# Reshaping a minibinder for a bacterial YaeQ protein

The starting design is a 69-residue minibinder that rests its second helix and third strand against a bacterial YaeQ family protein. The structures and binding outcomes described here are all computed, with no affinity measurements behind them.

Target: MALKATIFKADISITDMDRNYYNDHNLTIARHPSENDERMMLRIIAFIVNAHEHLQFTKGLSDDDVPDLWQKNFSDEIELWIELGQPSEQRIKKGCNQSQHMMIYAYADNSFEAWWKKEQNKLHTRKNLSVFTLPESLAGTLANAVQRSMQIQVTIQDGQMWLTIEGTEVTESVEIAIQKHM

Starting design: MTLEEAAKEADEVIRVSENKIEFVFDDWFKARDVKDQLWREYFKKGELKQVKIDIYMKDGKYVVEFERR

A model of the two together, with the target as the first chain:
Amino acid sequence: MALKATIFKADISITDMDRNYYNDHNLTIARHPSENDERMMLRIIAFIVNAHEHLQFTKGLSDDDVPDLWQKNFSDEIELWIELGQPSEQRIKKGCNQSQHMMIYAYADNSFEAWWKKEQNKLHTRKNLSVFTLPESLAGTLANAVQRSMQIQVTIQDGQMWLTIEGTEVTESVEIAIQKHM
Amino acid sequence: MTLEEAAKEADEVIRVSENKIEFVFDDWFKARDVKDQLWREYFKKGELKQVKIDIYMKDGKYVVEFERR
């Protein structure tokens, strides 16, 4: 019996006053059989934070040669490579070598803290790498708000990001606090 | 965006040669925005083949590189 990806729809309205970016995105998102809702929502947050007309989800977990998201220029060069979680040293080397800027997004849980404590000195030798976390408490909050068809409103102002998902516990704005580690 | 305007937005400007300028930023999104606006300017002028516009990260800073060919 083969496990299949589950298809979700996300309609995202972004009001980013800090960048003067105002756009709507109608996304079809495949949650892979090995991916939970916490990870899928982290991918969506990373998309929102980095929103750009050329930013795309990739085949992700189905393809070892691609990140979770990337942005390419018209010459097919990778300007931005976004990985989730705690990628291996080999994955980080690949992303940093193949792109102009690699970003890692994770929840600040015990797994991240252990990984960061162990790896941070080596990671700082990478001149084009950035590492970000969301508070651990957001993982459950975001996962509990998952629906097959999501209507997401995002407001970014004064360095603060606020998110609402219609018809869920995230009906009043929830702050998406993002911490940069490097 | 003109080169003069890009220089005003940058945190540092380095003229590498007569034909090559580096606009240095502390912030990725600002650097990307400036890169996009410069690219759009030269696209509108029909001059993209005469320039090279890149963005990359160097030593914790973000560089928009402009070069005349």

On the binder's second helix, Trp28 lies against the target's Leu80, His101 and Met103, and Phe29 against its Arg19, Val49 and Asn50. Arg32 and Asp36 supply hydrogen bonds, Lys35 forms a salt bridge with target Glu79, and Trp39 leans on target Phe74. On the third strand, Met57 makes a backbone-to-backbone hydrogen bond with target Gln100, while Tyr62, one strand over, touches target His101.

Each mutant is built on the parent sequence, meaning the best design so far, and is compared with it. Replacements are always in the binder.

## The third strand near target Gln100

The first mutant, Tyr56Asp with Gly60Arg, is a poorer predicted binder. Tyr56 had rested on target Gln100, and Gly60, in a loop, had just grazed target Lys127. The mutant has no reliable placement on the target. Losing the ring or bringing a positive charge toward a lysine could each be responsible, and the starting design remains the parent.

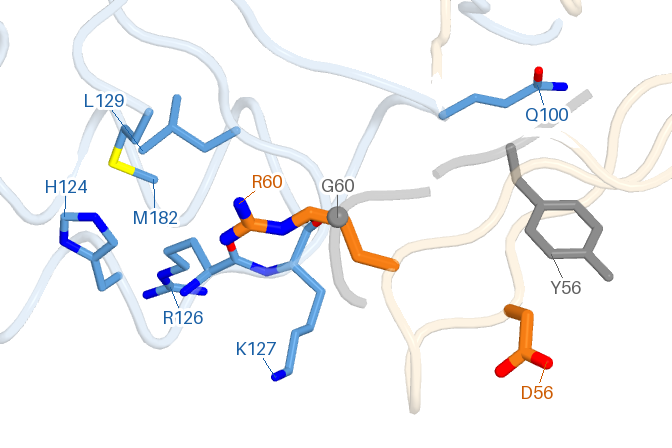
Gly60Arg and Tyr56Asp near target Gln100, Arg126 and Lys127, with old side chains in gray, new ones in orange and target residues in blue. Only one of the repeated predictions is pictured each time, with dashes for its possible hydrogen bonds; the description keeps to bonds found in a majority of the models.

Glu41Tyr with Met57Arg is predicted to bind far better, and becomes the parent sequence. Helix position 41 has no lasting target contact with either side chain. Arg57 keeps the backbone hydrogen bond to target Gln100 and the contact with Asn128, but leaves His101. The whole binder also shifts: Phe29 moves from the target's Arg19 and Val49 onto its Met103 and Phe132, while Trp28 trades Met103 for Glu79. Seating Phe29 among hydrophobic side chains plausibly helps, though neither replacement can be credited alone.

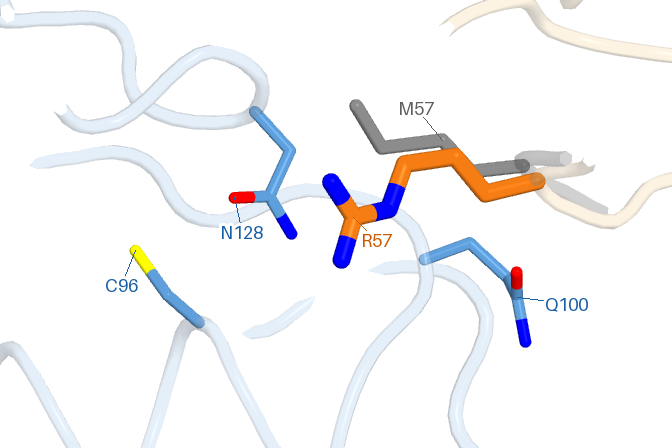
Met57Arg beside target Cys96, Gln100 and Asn128, with the old binder laid onto the new pose.

## The second helix and its neighbors

Asp36Gln with Gln37Tyr gives a poorer predicted binder. Asp36 had hydrogen-bonded to target His52, whereas Gln36 lies against His52 and Tyr21 and bonds to Arg19 and Glu53. Tyr37 reaches target Arg19, where Gln37 had only brushed Asn20. Binder Asp33 gains a salt bridge to Arg19 too, but Arg32 loses its hydrogen bond to target Asn50, and Ile55 comes off target Glu79. The new contacts may not repay the displaced ones.

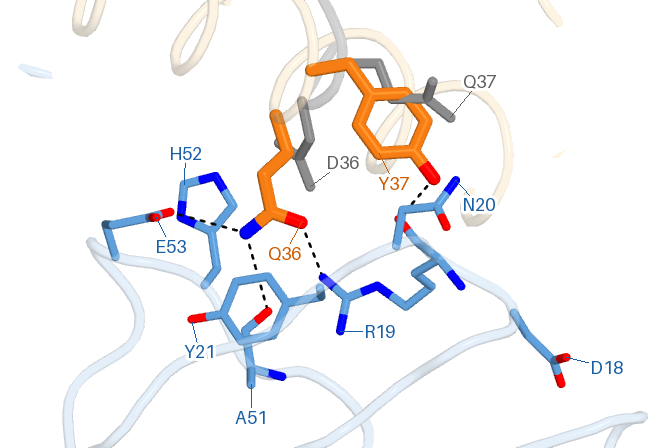
Asp36Gln and Gln37Tyr with target Arg19, Asn20, Tyr21, His52 and Glu53.

With Arg40Phe alone, the design is predicted to bind far worse. In the parent, this helix arginine sits close to the like charge of target Arg19, but also rests on Tyr21 and forms a salt bridge with Glu53. The mutant finds no dependable pose. A phenyl ring cannot pair with a glutamate, and it probably suits this polar patch badly.

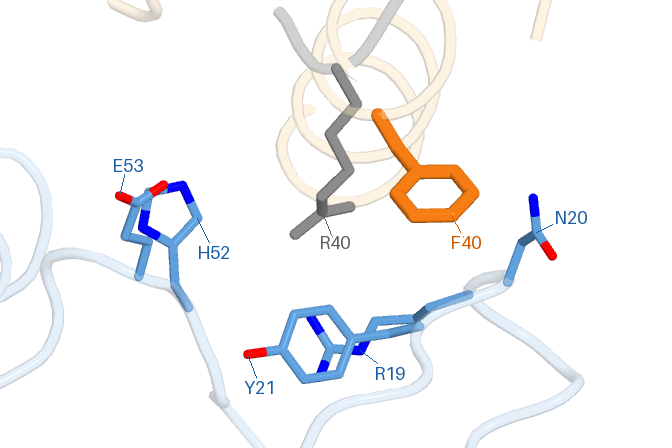
Arg40Phe near target Arg19, Tyr21 and Glu53.

Pairing Asp36Asn with Arg57Asp also makes a far poorer predicted binder. The first replacement removes the charge from the partner of target His52, and the second puts a short acid where a long side chain lay against target Asn128. With no trustworthy model of the complex, their effects cannot be told apart.

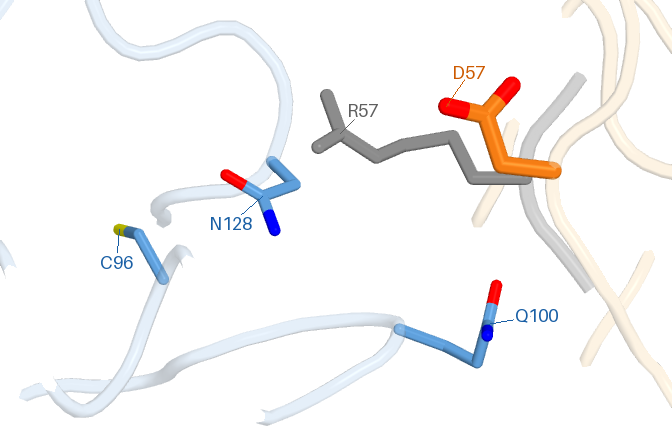
Arg57Asp beside target Cys96, Gln100 and Asn128.

The mutant carrying Glu9Lys and Trp28Phe is predicted to bind better, and both replacements are carried forward. Position 9, on the first helix, makes no steady contact before or after. Phe28 keeps the tryptophan's contacts with target Leu80 and His101, and exchanges charged Glu79 for nonpolar Met103. The smaller ring may fit this hydrophobic patch more neatly, although an indirect contribution from Lys9 cannot be excluded.

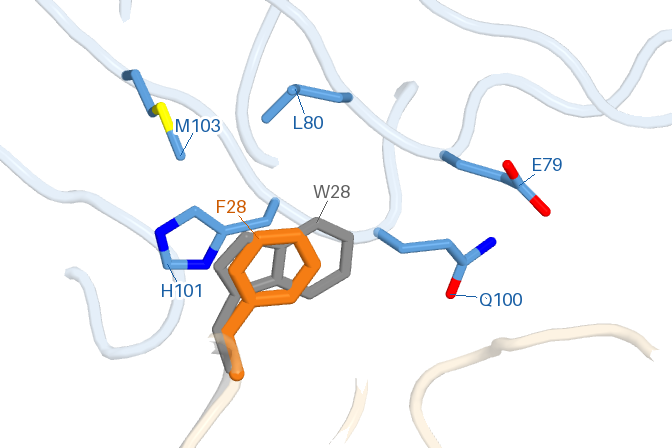
Trp28Phe among target Glu79, Leu80, His101 and Met103.

## The target's Lys127 loop and Met103 patch

Arg57Phe, on its own, yields a better predicted binder and the next parent sequence. The backbone hydrogen bond to target Gln100 persists, and the ring lies against Gln100 and Asn128 while also reaching Lys127. Along the same binder strand, Asp54 now touches target Asn73, and Tyr56 rests on and hydrogen-bonds to target Glu77. A flat ring can cover the carbon-rich stems of polar side chains, and here it may also steady the strand.

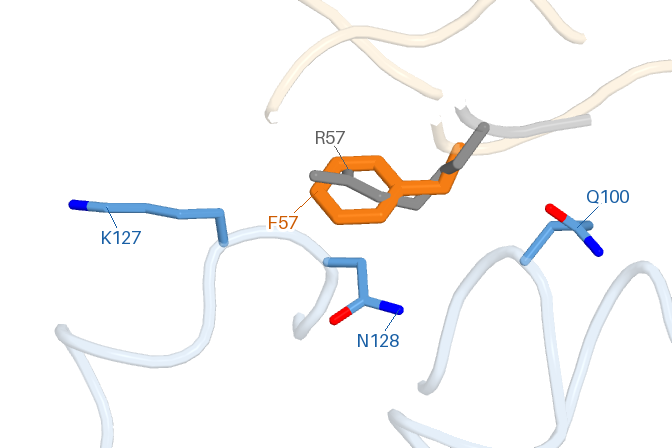
Arg57Phe against target Gln100, Lys127 and Asn128.

Phe28Arg with Leu48Asn is predicted to bind far worse, and the model cannot place it with confidence. Leu48 is a loop residue with no regular target contact, whereas Phe28 had covered target Leu80, His101 and Met103. Putting a charge on that patch is the likelier problem, though Asn48 could affect the binder's own fold.

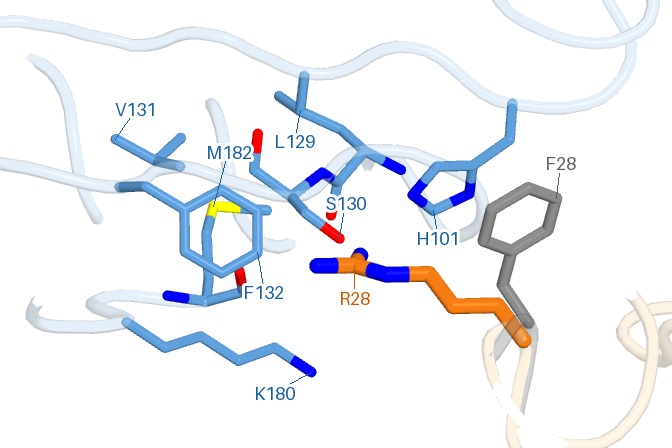
Phe28Arg laid onto the earlier design's pose, with target His101, Ser130, Phe132 and Lys180.

The single replacement Phe57Lys produces a far poorer predicted binder. No convincing pose emerges to succeed the ring's contacts with target Gln100, Lys127 and Asn128. Charge alone is an unlikely explanation, since arginine served here in earlier parents. Lysine may suffer more because it lacks the flat face that arginine and phenylalanine both offer.

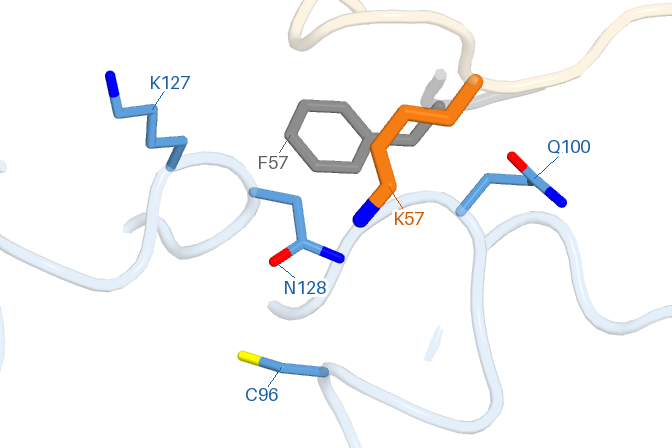
Phe57Lys near target Gln100, Lys127 and Asn128.

Combining Phe29Leu and Ile55Leu, the next mutant is predicted to bind worse. Phe29 had pressed against target Met103 and Phe132, but Leu29 only skims Met103. On the strand, Leu55 makes glancing contact with target Glu79 and Gln100, where Ile55 had sat firmly on Glu79. Binder Tyr56 also stops resting on target Glu77. Both positions stay hydrophobic, so the loss seems to be one of reach or shape.

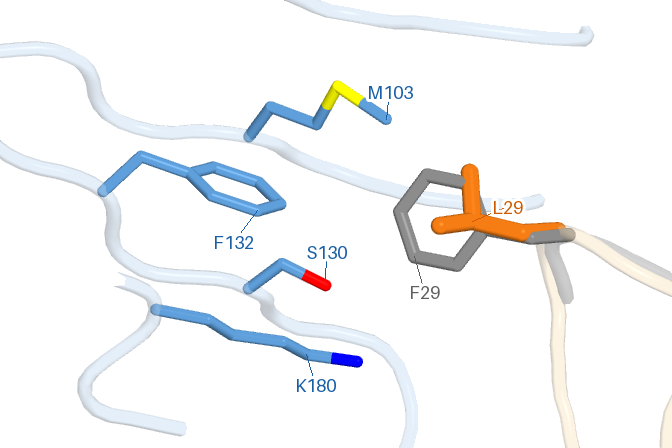
Phe29Leu facing target Met103, Ser130, Phe132 and Lys180.

## Polar contacts and the length of the third strand

Arg32His with Tyr56Trp is a far poorer predicted binder. The parent's hydrogen bonds from Arg32 to target Asn50 and from Tyr56 to target Glu77 disappear as the binder adopts a different pose. His32 ends up against target Gln86 and Trp115, and Trp56 has no consistent partner. Histidine's shorter reach or tryptophan's missing hydroxyl might have loosened the original arrangement.

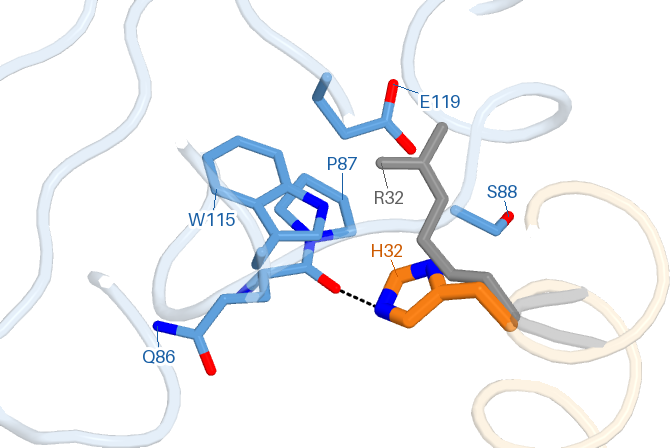
Arg32His near target Gln86 and Trp115, with the old binder laid onto the new pose.

Phe57Tyr leaves predicted binding about the same, so the parent keeps its phenylalanine. Tyrosine preserves the backbone hydrogen bond to target Gln100 and the same contacts with Gln100, Lys127 and Asn128. The ring appears to do the work, with the hydroxyl tolerated but adding little.

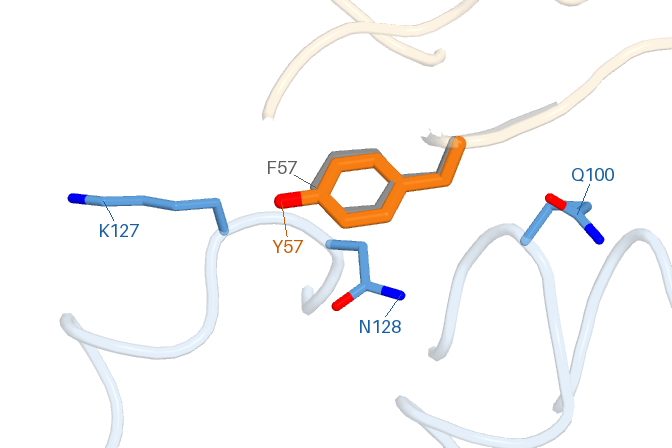
Phe57Tyr against target Gln100, Lys127 and Asn128.

A mutant with Asp27Glu and Asp54Arg is predicted to bind far worse. Loop position 27 has no stable contact either way. Asp54 had hydrogen-bonded to target Asn73 while sitting near the like charge of Glu79, and Arg54 instead forms a salt bridge with target Glu77. That looks attractive, but binder Tyr56 loses its hold on the same glutamate. The arginine may simply be displacing a more useful partner.

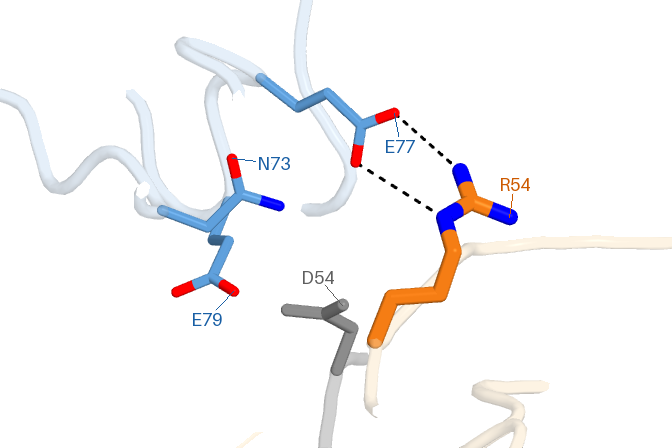
Asp54Arg with target Asn73, Glu77 and Glu79.

Gln37Glu together with Phe57Lys is another far poorer predicted binder. Helix position 37 goes from no steady contact to a faint touch on target Arg19. This time Lys57 can be placed: it keeps the backbone bond to target Gln100 and adds hydrogen bonds to the backbone of Cys96 and Ser99. However, it misses target Lys127, and the strand's Asp54 and Tyr56 no longer rest on target Asn73 and Glu77. Given its result alone, Lys57 is the probable cause.

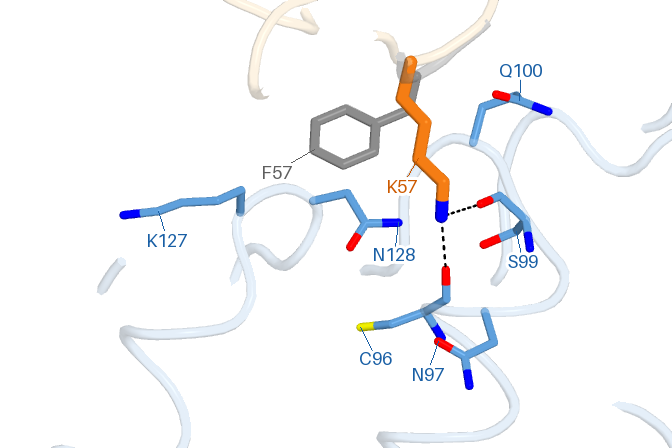
Phe57Lys among target Cys96, Ser99, Gln100, Lys127 and Asn128.

## Around target His101 and Asn128

With Arg40Gln and Tyr62Lys, the binder is predicted to bind far worse and has no well-defined pose. In this parent, Arg40 only brushes target Arg19, Asn20 and Tyr21. Tyr62, on the fourth strand, hydrogen-bonds to target His101 and lies against His101 and Asn128. The tyrosine looks like the greater loss, although Arg40 proved sensitive earlier.

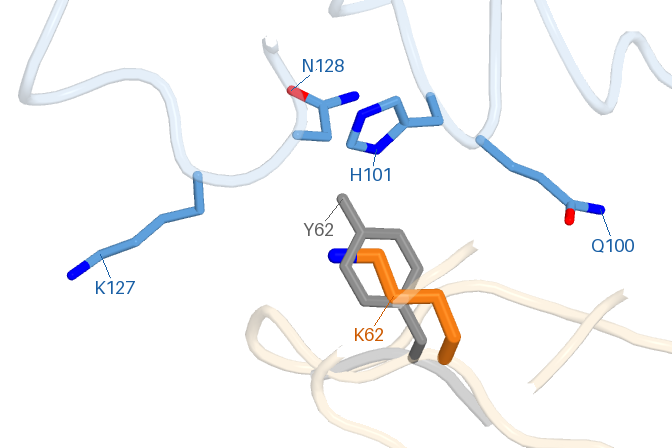
Tyr62Lys near target Gln100, His101, Lys127 and Asn128.

Phe28Arg with Phe57Leu makes a far poorer predicted binder, again without a credible placement. It removes both the helix ring on target Leu80, His101 and Met103 and the strand ring by target Lys127. Arg28 has already appeared in a much weaker predicted binder, so this says little about Leu57 itself.

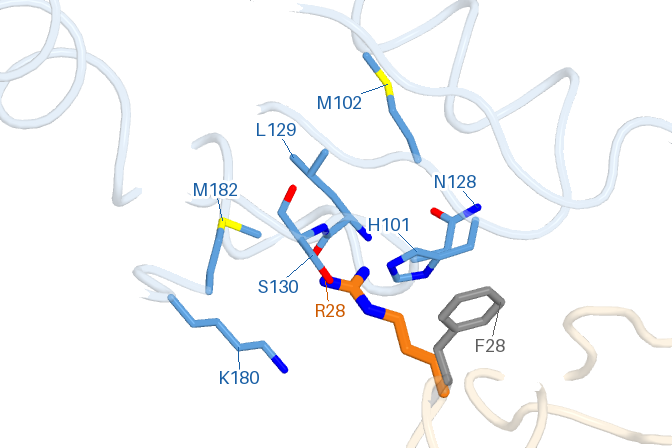
Phe28Arg laid onto the earlier design's pose, with target His101, Asn128, Ser130 and Lys180.

Tyr62Thr by itself is predicted to bind far worse. Threonine keeps a hydroxyl but makes no lasting target contact, presumably being too short to reach His101 and Asn128. The effect spreads to the third strand, where Asp54 and Tyr56 lose their hydrogen bonds to target Asn73 and Glu77. Tyr62 may therefore help position the whole sheet.

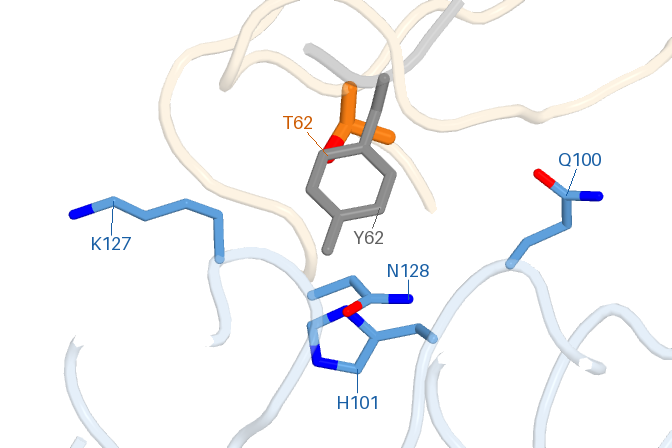
Tyr62Thr near target Gln100, His101, Lys127 and Asn128.

Phe57Ile is a far poorer predicted binder. Isoleucine retains the backbone bond to target Gln100 and touches Gln100 and Asn128, but does not reach Lys127. The hydrogen bonds from binder Asp54 and Tyr56 vanish here too. Hydrophobicity alone seems insufficient at position 57, where a compact, branched side chain cannot cover what a ring does.

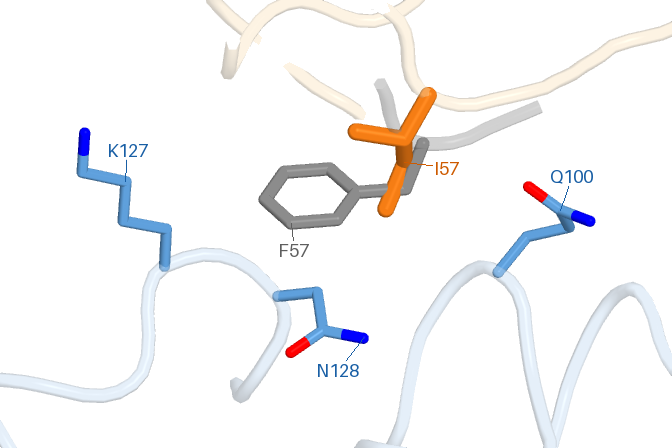
Phe57Ile beside target Gln100, Lys127 and Asn128.

## The interface as a whole

The best design is the parent established by Arg57Phe. Relative to the start it carries Glu9Lys, Trp28Phe, Glu41Tyr and Met57Phe. It is predicted to bind far better, with a confidently modelled interface.

Final design: MTLEEAAKKADEVIRVSENKIEFVFDDFFKARDVKDQLWRYYFKKGELKQVKIDIYFKDGKYVVEFERR

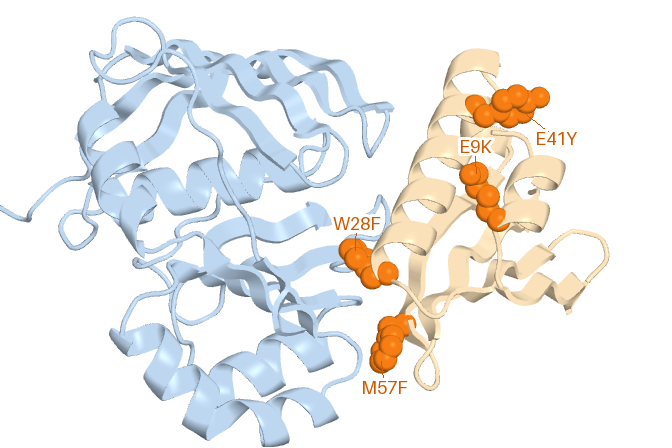
The final complex, with the target in pale blue, the binder in pale orange and side chains that differ from the start as orange spheres.

The predictions favor aromatic side chains on both the binder's helix and its sheet. On the helix, Phe28 and Phe29 cover the target's Leu80, His101, Met103 and Phe132. On the sheet, position 57 does best as phenylalanine or tyrosine against target Gln100, Lys127 and Asn128, and Tyr62 supplies a ring and a hydrogen bond at target His101. Single replacements give the firmest evidence for these two sheet positions.

Around the rings, the favored design pairs binder Arg32 with target Asn50, Lys35 with Glu79, Asp36 with His52, Asp54 with Asn73 and Tyr56 with Glu77. Binder Ile55 rests on target Glu79 and Trp39 on Phe74. These were either changed only alongside another replacement or never changed, so their individual worth is less certain. Lys9 and Tyr41 make no steady contact and may be passengers.

The predictions argue against lysine or isoleucine at 57, threonine at 62 and phenylalanine at 40, and more tentatively against arginine at 28 or 54 and leucine at 29. They also discourage buying a new salt bridge or hydrogen bond at the expense of the contacts that hold the helix and strand in place.